Side-chain replacements in a minibinder against a LysR family regulator

The site on this LysR family transcriptional regulator from Pseudomonadota posed a mixed chemical problem. Leucine, valine and proline side chains formed a nonpolar patch across strand and helix, with arginines, a lysine and glutamates around it. A binder had to meet both kinds of surface within a few helical turns.

Target sequence: MNKDGQGINPGYGIAPMKLRHIEVFQAIRQAGSVSGAAQLLHVSQPAVSKVLQHAEQQLGFPLFLRVRRKLLATPEALELEREVAKLSDSLQAVRRLAQNLRRQPGHS

Starting minibinder, 86 residues: MSRAEYIKLFFLTIVKGVEQDIPVEKLAEELYEVAKKLGPGWEKAAATLRRMAKKIDAIKDPAEREREKDKFYSYASKSYEALSRQ

This is the structural model for those sequences.
């Protein structure tokens, strides 16, 4: 796409999930709806829907199906969620460490 | 059939219930048959769905019946998600 040796992905047909995809997925899981996820992320519902659609397109399988008026996570989404939860735990640990380092007495 | 395949079957049975508008008593029995392959937590959830289905079948008011069907599907969906994590 850009220059010859850059931006080339040898794994054609399977693009990696982006962090934004993971954020939107988690927000929907937490909120149970696109509208609730939009509130959690402070963005519009169309923005959430667009990111979700892009994520499912890149993954090649749906993450959610509608059951009555609620979103139901697919079996694939539940497997993905287990790995995403590990990532979230690690991010929180990093954030806590950074906050503690900022507040230590030796560096004001 | 593996455990993962039965979990997927439980999921697909819920989806089929909505798409085909399957009567909740029939759907609860189908879910129970799958739950028997998955173990005690699943069986308890399916037993609850059976009880809910019997109550729903007795409701004459269409609006109340639809609200209780929403609760039935919500419980089935939440149970599927929670029990799949274990």
């Amino acid at each position: 796409m850009n220059k010859d040796g850059q931006g080339i992905n040898p794994g054609y047909g399977i693009a990696p999930m982006k962090l934004r995809h993971i954020e939107v997925f988690q927000a929907i899981r937490q909120a149970g709806s696109v509208s609730g996820a939009a509130q959690l992320l402070h963005v519009s519902q169309p923005a959430v829907s667009k990111v979700l659609q892009h994520a499912e397109q890149q993954l090649g399988f749906p993450l959610f199906l509608r059951v009555r008026r609620k979103l139901l996570a697919t079996p694939e989404a539940l497997e993905l969620e287990r790995e995403v939860a590990k990532l979230s735990d690690s991010l929180q640990a990093v954030r806590r460490l950074a906050q503690n380092l900022r507040r230590q007495p030796g560096h004001s | 059939m593996s455990r993962a395949e039965y979990i997927k079957l439980f999921f697909l049975t819920i989806v089929k219930g909505v798409e085909q508008d399957i009567p909740v008593e029939k759907l609860a029995e189908e879910l129970y048959e799958v739950a028997k392959k998955l173990g005690p937590g699943w069986e308890k959830a399916a037993a609850t769905l059976r009880r809910m289905a019997k109550k729903i079948d007795a409701i004459k008011d269409p609006a109340e019946r639809e609200r209780e069907k929403d609760k039935f599907y919500s419980y089935a969906s939440k149970s599927y998600e929670a029990l799949s994590r274990q």

The binder faced the site with its first and fourth helices. None of these designs was made or assayed, so all structures and binding effects are computed predictions. Each candidate was built from the best design so far and compared with it, and its replacements were carried forward only if it did better.

1. The replacement p.Tyr73Gly gave a large predicted loss. In the binder's fourth helix, Tyr73 had rested against target Val67 and Arg68, whereas the glycine candidate could not be placed on the target with confidence. Glycine has no side chain and tends to loosen helices, and either effect may have contributed.

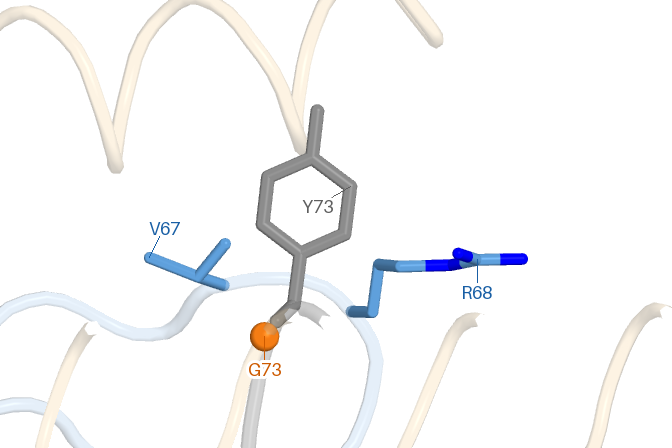
The site of p.Tyr73Gly, with the old side chain in gray, the new residue in orange, and target Val67 and Arg68 in blue. Throughout, dashed lines are the polar contacts of just the one model drawn; a bond that most other predictions lack is treated as absent in the text.

2. With p.Phe11Tyr, the modelled interaction got weaker. Phe11, in the binder's first helix, had touched target Leu65, Leu72, Thr74 and Pro75. Tyrosine kept all but Leu65, and binder Tyr80 lost its hydrogen bond to the backbone of target Ala73. The added hydroxyl seemed to fit poorly in this largely nonpolar spot.

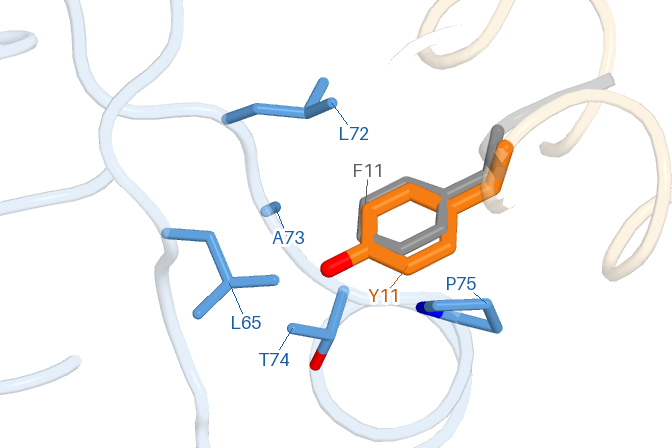
Binder p.Phe11Tyr among target Leu65, Leu72, Ala73, Thr74 and Pro75.

3. A predicted loss followed p.Glu66Tyr in the fourth helix. Binder Glu66 had made a salt bridge and a backbone hydrogen bond with target Arg68. Tyrosine kept the hydrogen bond and lay against the arginine, but a neutral ring apparently did not make up for the charge pair.

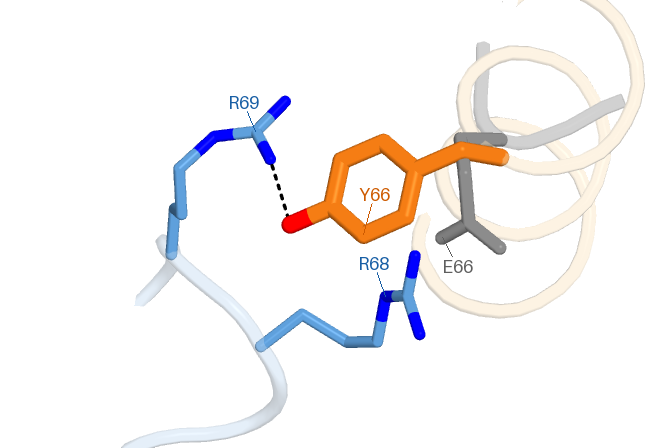
Binder p.Glu66Tyr beside target Arg68 and Arg69.

4. The candidate carrying p.Arg85Leu showed a predicted gain. Near the end of the fourth helix, binder Arg85 had formed a salt bridge with target Glu81 while sitting close to the like charge of target Arg29. Leucine instead made nonpolar contact with target Leu78. Relief of repulsion and the new packing probably outweighed the lost salt bridge, and Leu85 was carried forward.

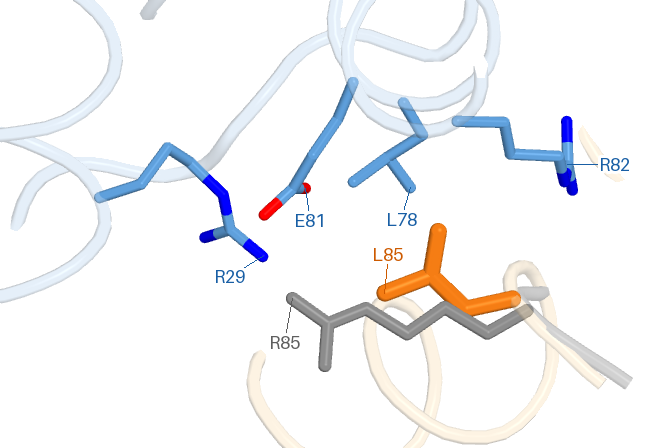
Binder p.Arg85Leu with target Arg29, Leu78, Glu81 and Arg82.

5. After p.Lys8Arg, the modelled interaction grew stronger. Both residues at this first-helix position lay against target Pro75 and formed a salt bridge with target Glu76, so the contacts did not explain the difference. Arginine's broad guanidinium group may have offered better hydrogen-bonding geometry. The best design so far now held Arg8 and Leu85.

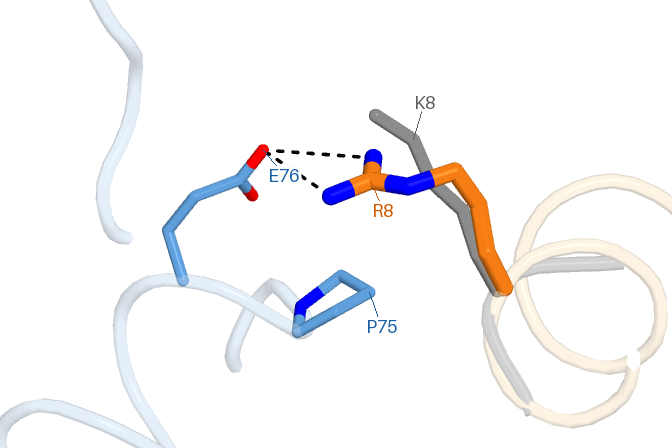
Binder p.Lys8Arg next to target Pro75 and Glu76.

6. The reversion p.Leu85Arg produced a predicted loss. Contact with target Leu78 disappeared, and the arginine again paired with target Glu81 near the positive charge of target Arg29. The preference for leucine thus held with binder Arg8 present, and Leu85 stayed.

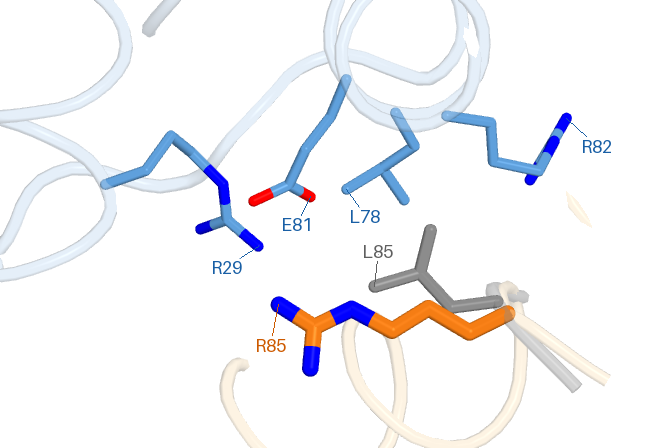
Binder p.Leu85Arg amid target Arg29, Leu78, Glu81 and Arg82.

7. With p.Phe11His, the modelled interaction became much weaker. Histidine still reached target Leu72, Thr74 and Pro75, but not Leu65. Target Ala73 also lost its backbone hydrogen bond from binder Tyr80 and its packing against binder Glu81. A smaller, more polar ring probably covered the patch less well and disturbed the seating of the fourth helix.

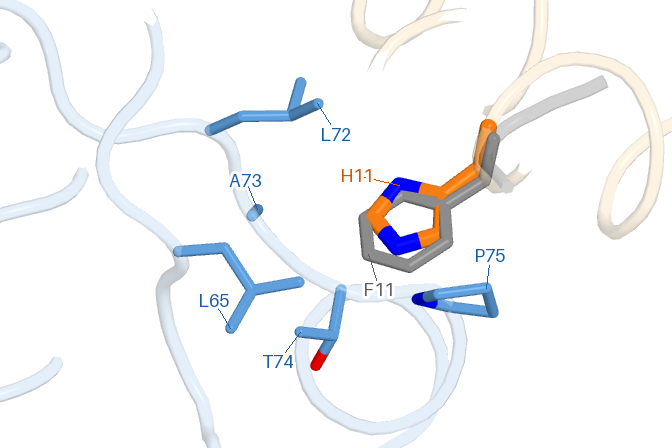
Binder p.Phe11His facing target Leu65, Leu72, Ala73, Thr74 and Pro75.

8. The pair p.Ile14Leu + p.Tyr80Phe brought a large predicted loss. In the first helix, binder Ile14 had touched target Val67, while leucine found no steady partner. In the fourth, Phe80 kept target Pro75 and Leu78 but lost Leu72 and, lacking a hydroxyl, the hydrogen bond to the Ala73 backbone. Binder Glu66, Tyr73 and Glu81 each lost a contact too. Neither replacement was tried alone, so their shares remained unknown.

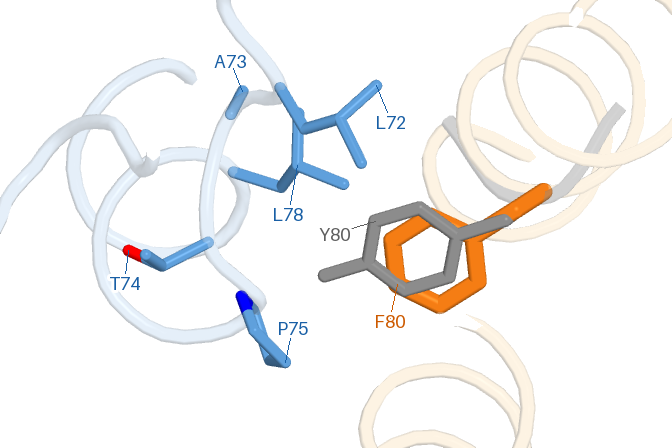
Binder p.Tyr80Phe with target Leu72, Ala73, Pro75 and Leu78.

9. Combining p.Glu66Tyr + p.Leu85Glu weakened the modelled interaction greatly. Binder Tyr66 again traded a salt bridge with target Arg68 for packing. Binder Glu85 left target Leu78 and paired with target Arg29, but lay near the like charge of target Glu81. With opposite target charges flanking position 85, either sign seemed to meet some repulsion, although this candidate did not isolate that cost.

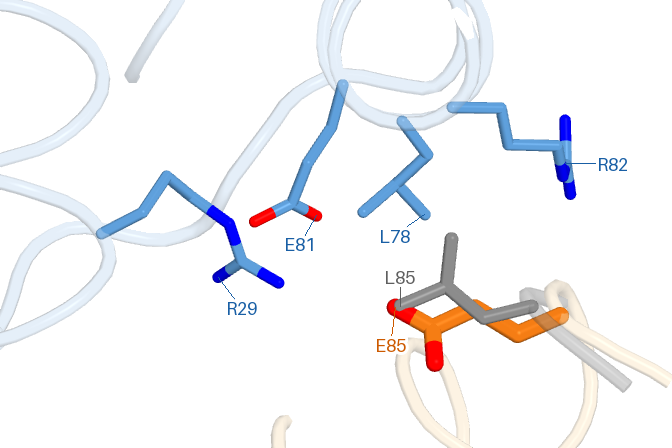
Binder p.Leu85Glu near target Arg29, Leu78, Glu81 and Arg82.

10. For p.Phe11Lys + p.Tyr80Leu, the predicted loss was large. The two binder rings had together covered target Leu65, Leu72, Thr74, Pro75 and Leu78, and without them no reliable binding arrangement emerged. A charge facing the nonpolar patch and the removal of the tyrosine's ring and hydroxyl were both plausible causes.

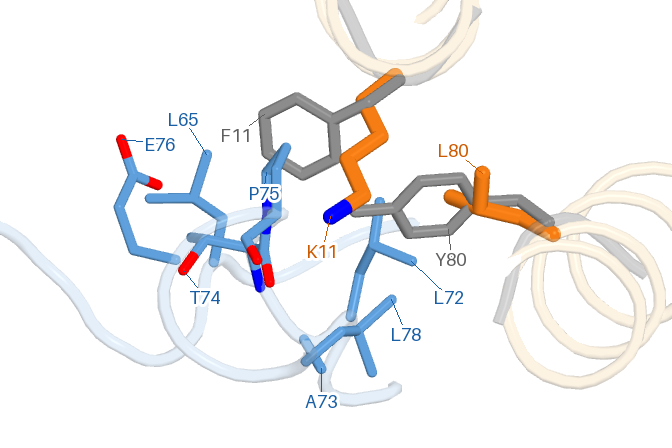
Binder p.Phe11Lys + p.Tyr80Leu laid onto the earlier design's pose, with target Leu65, Leu72, Pro75 and Leu78.

11. The replacement p.Glu81Gln left the modelled interaction weaker. In the fourth helix, binder Glu81 had formed a salt bridge with target Arg29, touched Leu72, Ala73 and Leu78, and hydrogen-bonded to the Ala73 backbone. Glutamine kept all but the salt bridge and the Leu78 contact. Because the two side chains are similar in size, the missing charge was the likelier cause.

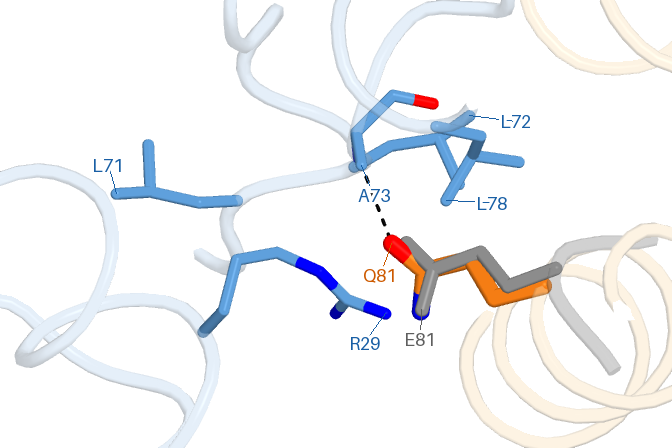
Binder p.Glu81Gln alongside target Arg29, Leu72, Ala73 and Leu78.

12. Introducing p.Ser77His led to a large predicted loss. Binder Ser77, in the fourth helix, had only grazed target Val67 and Leu72. Histidine settled against Leu72, but binder Tyr80 lost that same partner, Tyr73 lost target Val67, and Glu66 lost its backbone hydrogen bond with target Arg68. The rigid ring appeared to gain its contact at its neighbours' expense.

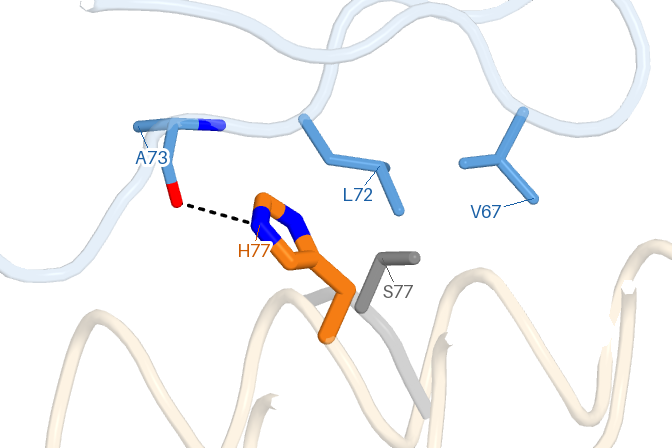
Binder p.Ser77His opposite target Val67, Leu72 and Ala73.

13. The modelled interaction was far weaker with p.Tyr80Lys. Binder Tyr80 had spanned target Leu72, Pro75 and Leu78 while hydrogen-bonding to the Ala73 backbone. The lysine candidate had no dependable placement, so its contacts could not be read. A flexible, charged chain was presumably a poor substitute for a broad ring on this surface.

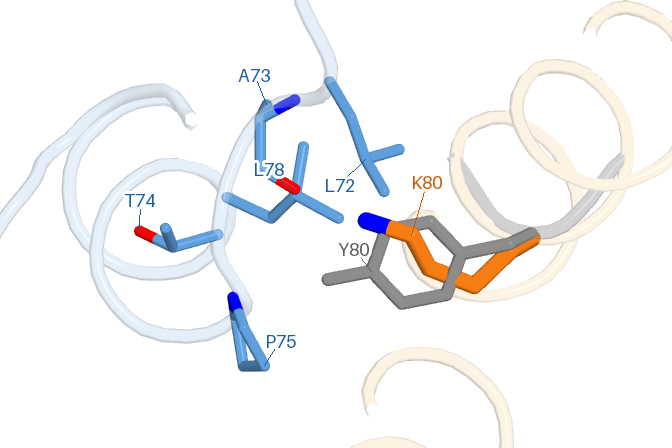
Binder p.Tyr80Lys superimposed on the earlier design's pose, with target Leu72, Ala73, Pro75 and Leu78.

14. Together, p.Tyr73His + p.Ser77Met yielded a predicted gain. Binder His73 gave up the tyrosine's contacts with target Val67 and Arg68 and only brushed Lys70, while binder Met77 lay across target Val67, Lys70 and Leu72. Target Lys70 also gained a salt bridge from binder Asp70 and a hydrogen bond from Ser74, and binder Ser84 reached target Leu78. Target Arg68 lost both bonds with binder Glu66 but was no longer near the like charge of binder Lys69. Flexible, nonpolar methionine may have filled space that serine left open and histidine fitted badly, though neither replacement could be credited alone. Both were carried forward.

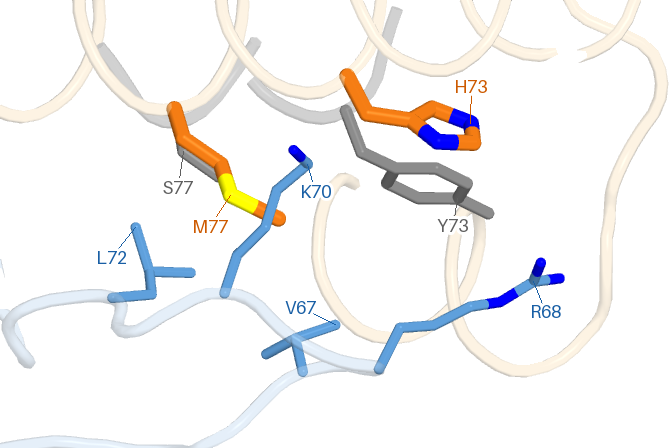
Binder p.Tyr73His + p.Ser77Met with target Val67, Arg68, Lys70 and Leu72.

15. The candidate with p.Arg8Ala + p.Phe11Ile showed a large predicted loss. No trustworthy complex was obtained. Alanine could not reproduce the salt bridge from binder Arg8 to target Glu76, and branched isoleucine lacked the flat face of Phe11. Both original residues had also touched target Pro75, so the first helix probably lost much of its hold.

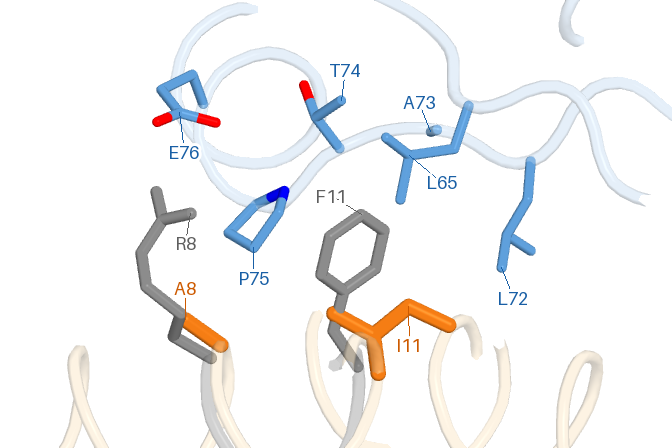
Binder p.Arg8Ala + p.Phe11Ile near target Leu65, Leu72, Pro75 and Glu76.

16. With p.Phe11Gln, the modelled interaction weakened. Glutamine retained target Leu72 and Pro75 but not Leu65 or Thr74, and binder Ser84 came away from target Leu78. Like tyrosine and histidine, it added polarity and missed Leu65, which suggested that phenylalanine's fully nonpolar ring suited this spot.

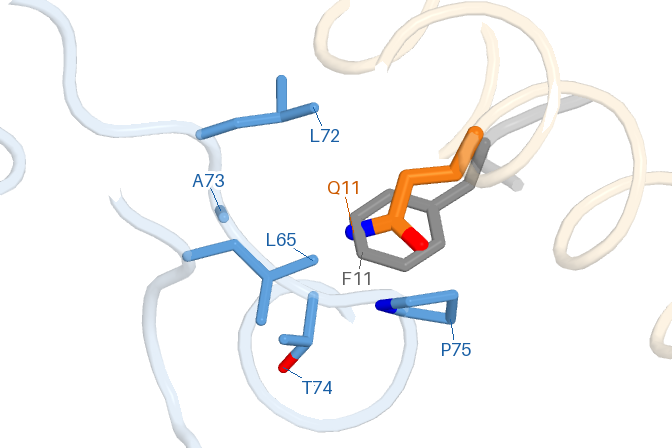
Binder p.Phe11Gln among target Leu65, Leu72, Thr74 and Pro75.

17. The pair p.Val18Ile + p.Leu85Thr made the modelled interaction much weaker. In the first helix, binder Val18 had touched target Val67 and Arg68, with a backbone hydrogen bond to the latter; isoleucine touched Val67 and Lys70 instead. Binder Thr85 only skimmed target Leu78 and Arg82, where leucine had rested on target Leu78 and Glu81. Binder His73 gained contact with target Lys70, but Ser74 lost its hydrogen bond there, and Met77 lost target Val67 and Lys70. Either replacement could have driven this rearrangement.

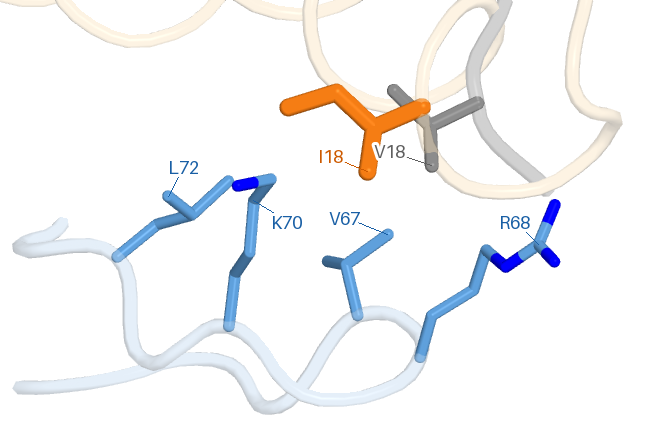
Binder p.Val18Ile beside target Val67, Arg68, Lys70 and Leu72.

18. The replacement p.Val18Asp resulted in a large predicted loss. Aspartate still touched target Arg68 but lost Val67 and the backbone hydrogen bond. Binder Asp70 switched its salt bridge from target Lys70 to Arg68, which also paired with binder Glu66, while binder Glu81 and Ser84 lost packing against target Ala73 and Leu78, respectively. The new charge pairs apparently could not repay the lost fit.

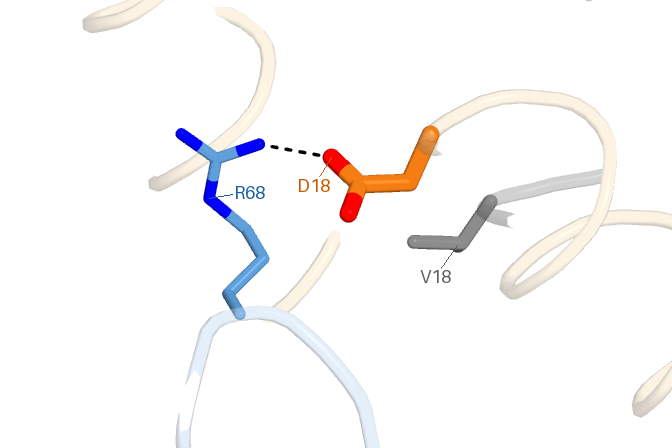
Binder p.Val18Asp by target Arg68, with the old binder laid onto the new pose.

The best design overall was candidate 14, carrying p.Lys8Arg + p.Tyr73His + p.Ser77Met + p.Arg85Leu. Its interface was predicted with confidence, and its modelled interaction was much stronger than that of the starting design.

Final sequence: MSRAEYIRLFFLTIVKGVEQDIPVEKLAEELYEVAKKLGPGWEKAAATLRRMAKKIDAIKDPAEREREKDKFHSYAMKSYEALSLQ

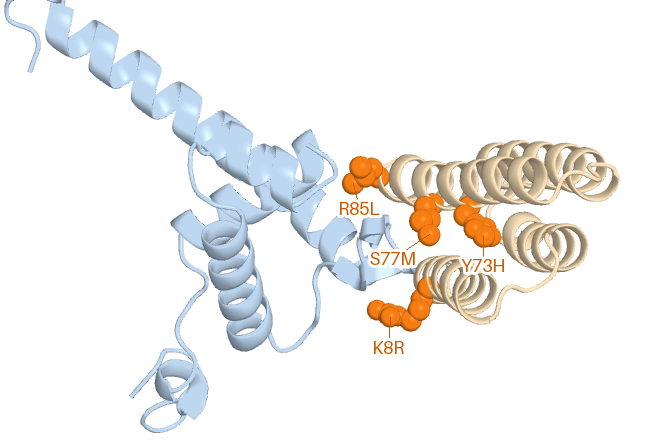
The whole final complex, with the target in pale blue, the binder in pale orange, and side chains that differ from the start as orange spheres.

The predictions favored a binder that covered the target's nonpolar patch with two rings: Phe11 reaching target Leu65, and Tyr80 spanning target Leu72, Pro75 and Leu78 while bonding to the Ala73 backbone. Around them they favored nonpolar side chains, with Val18 against target Val67, Leu85 against target Leu78, and Met77, in company with His73, across target Val67 and Leu72. Charges were favored where they had a clear partner: binder Arg8 with target Glu76, binder Glu81 with target Arg29, and, in the final arrangement, binder Asp70 with target Lys70. The predictions argued against polar groups at binder position 11, charges at 18, 80 or 85, glycine at 73 and histidine at 77, and against gaining one contact by unseating several others.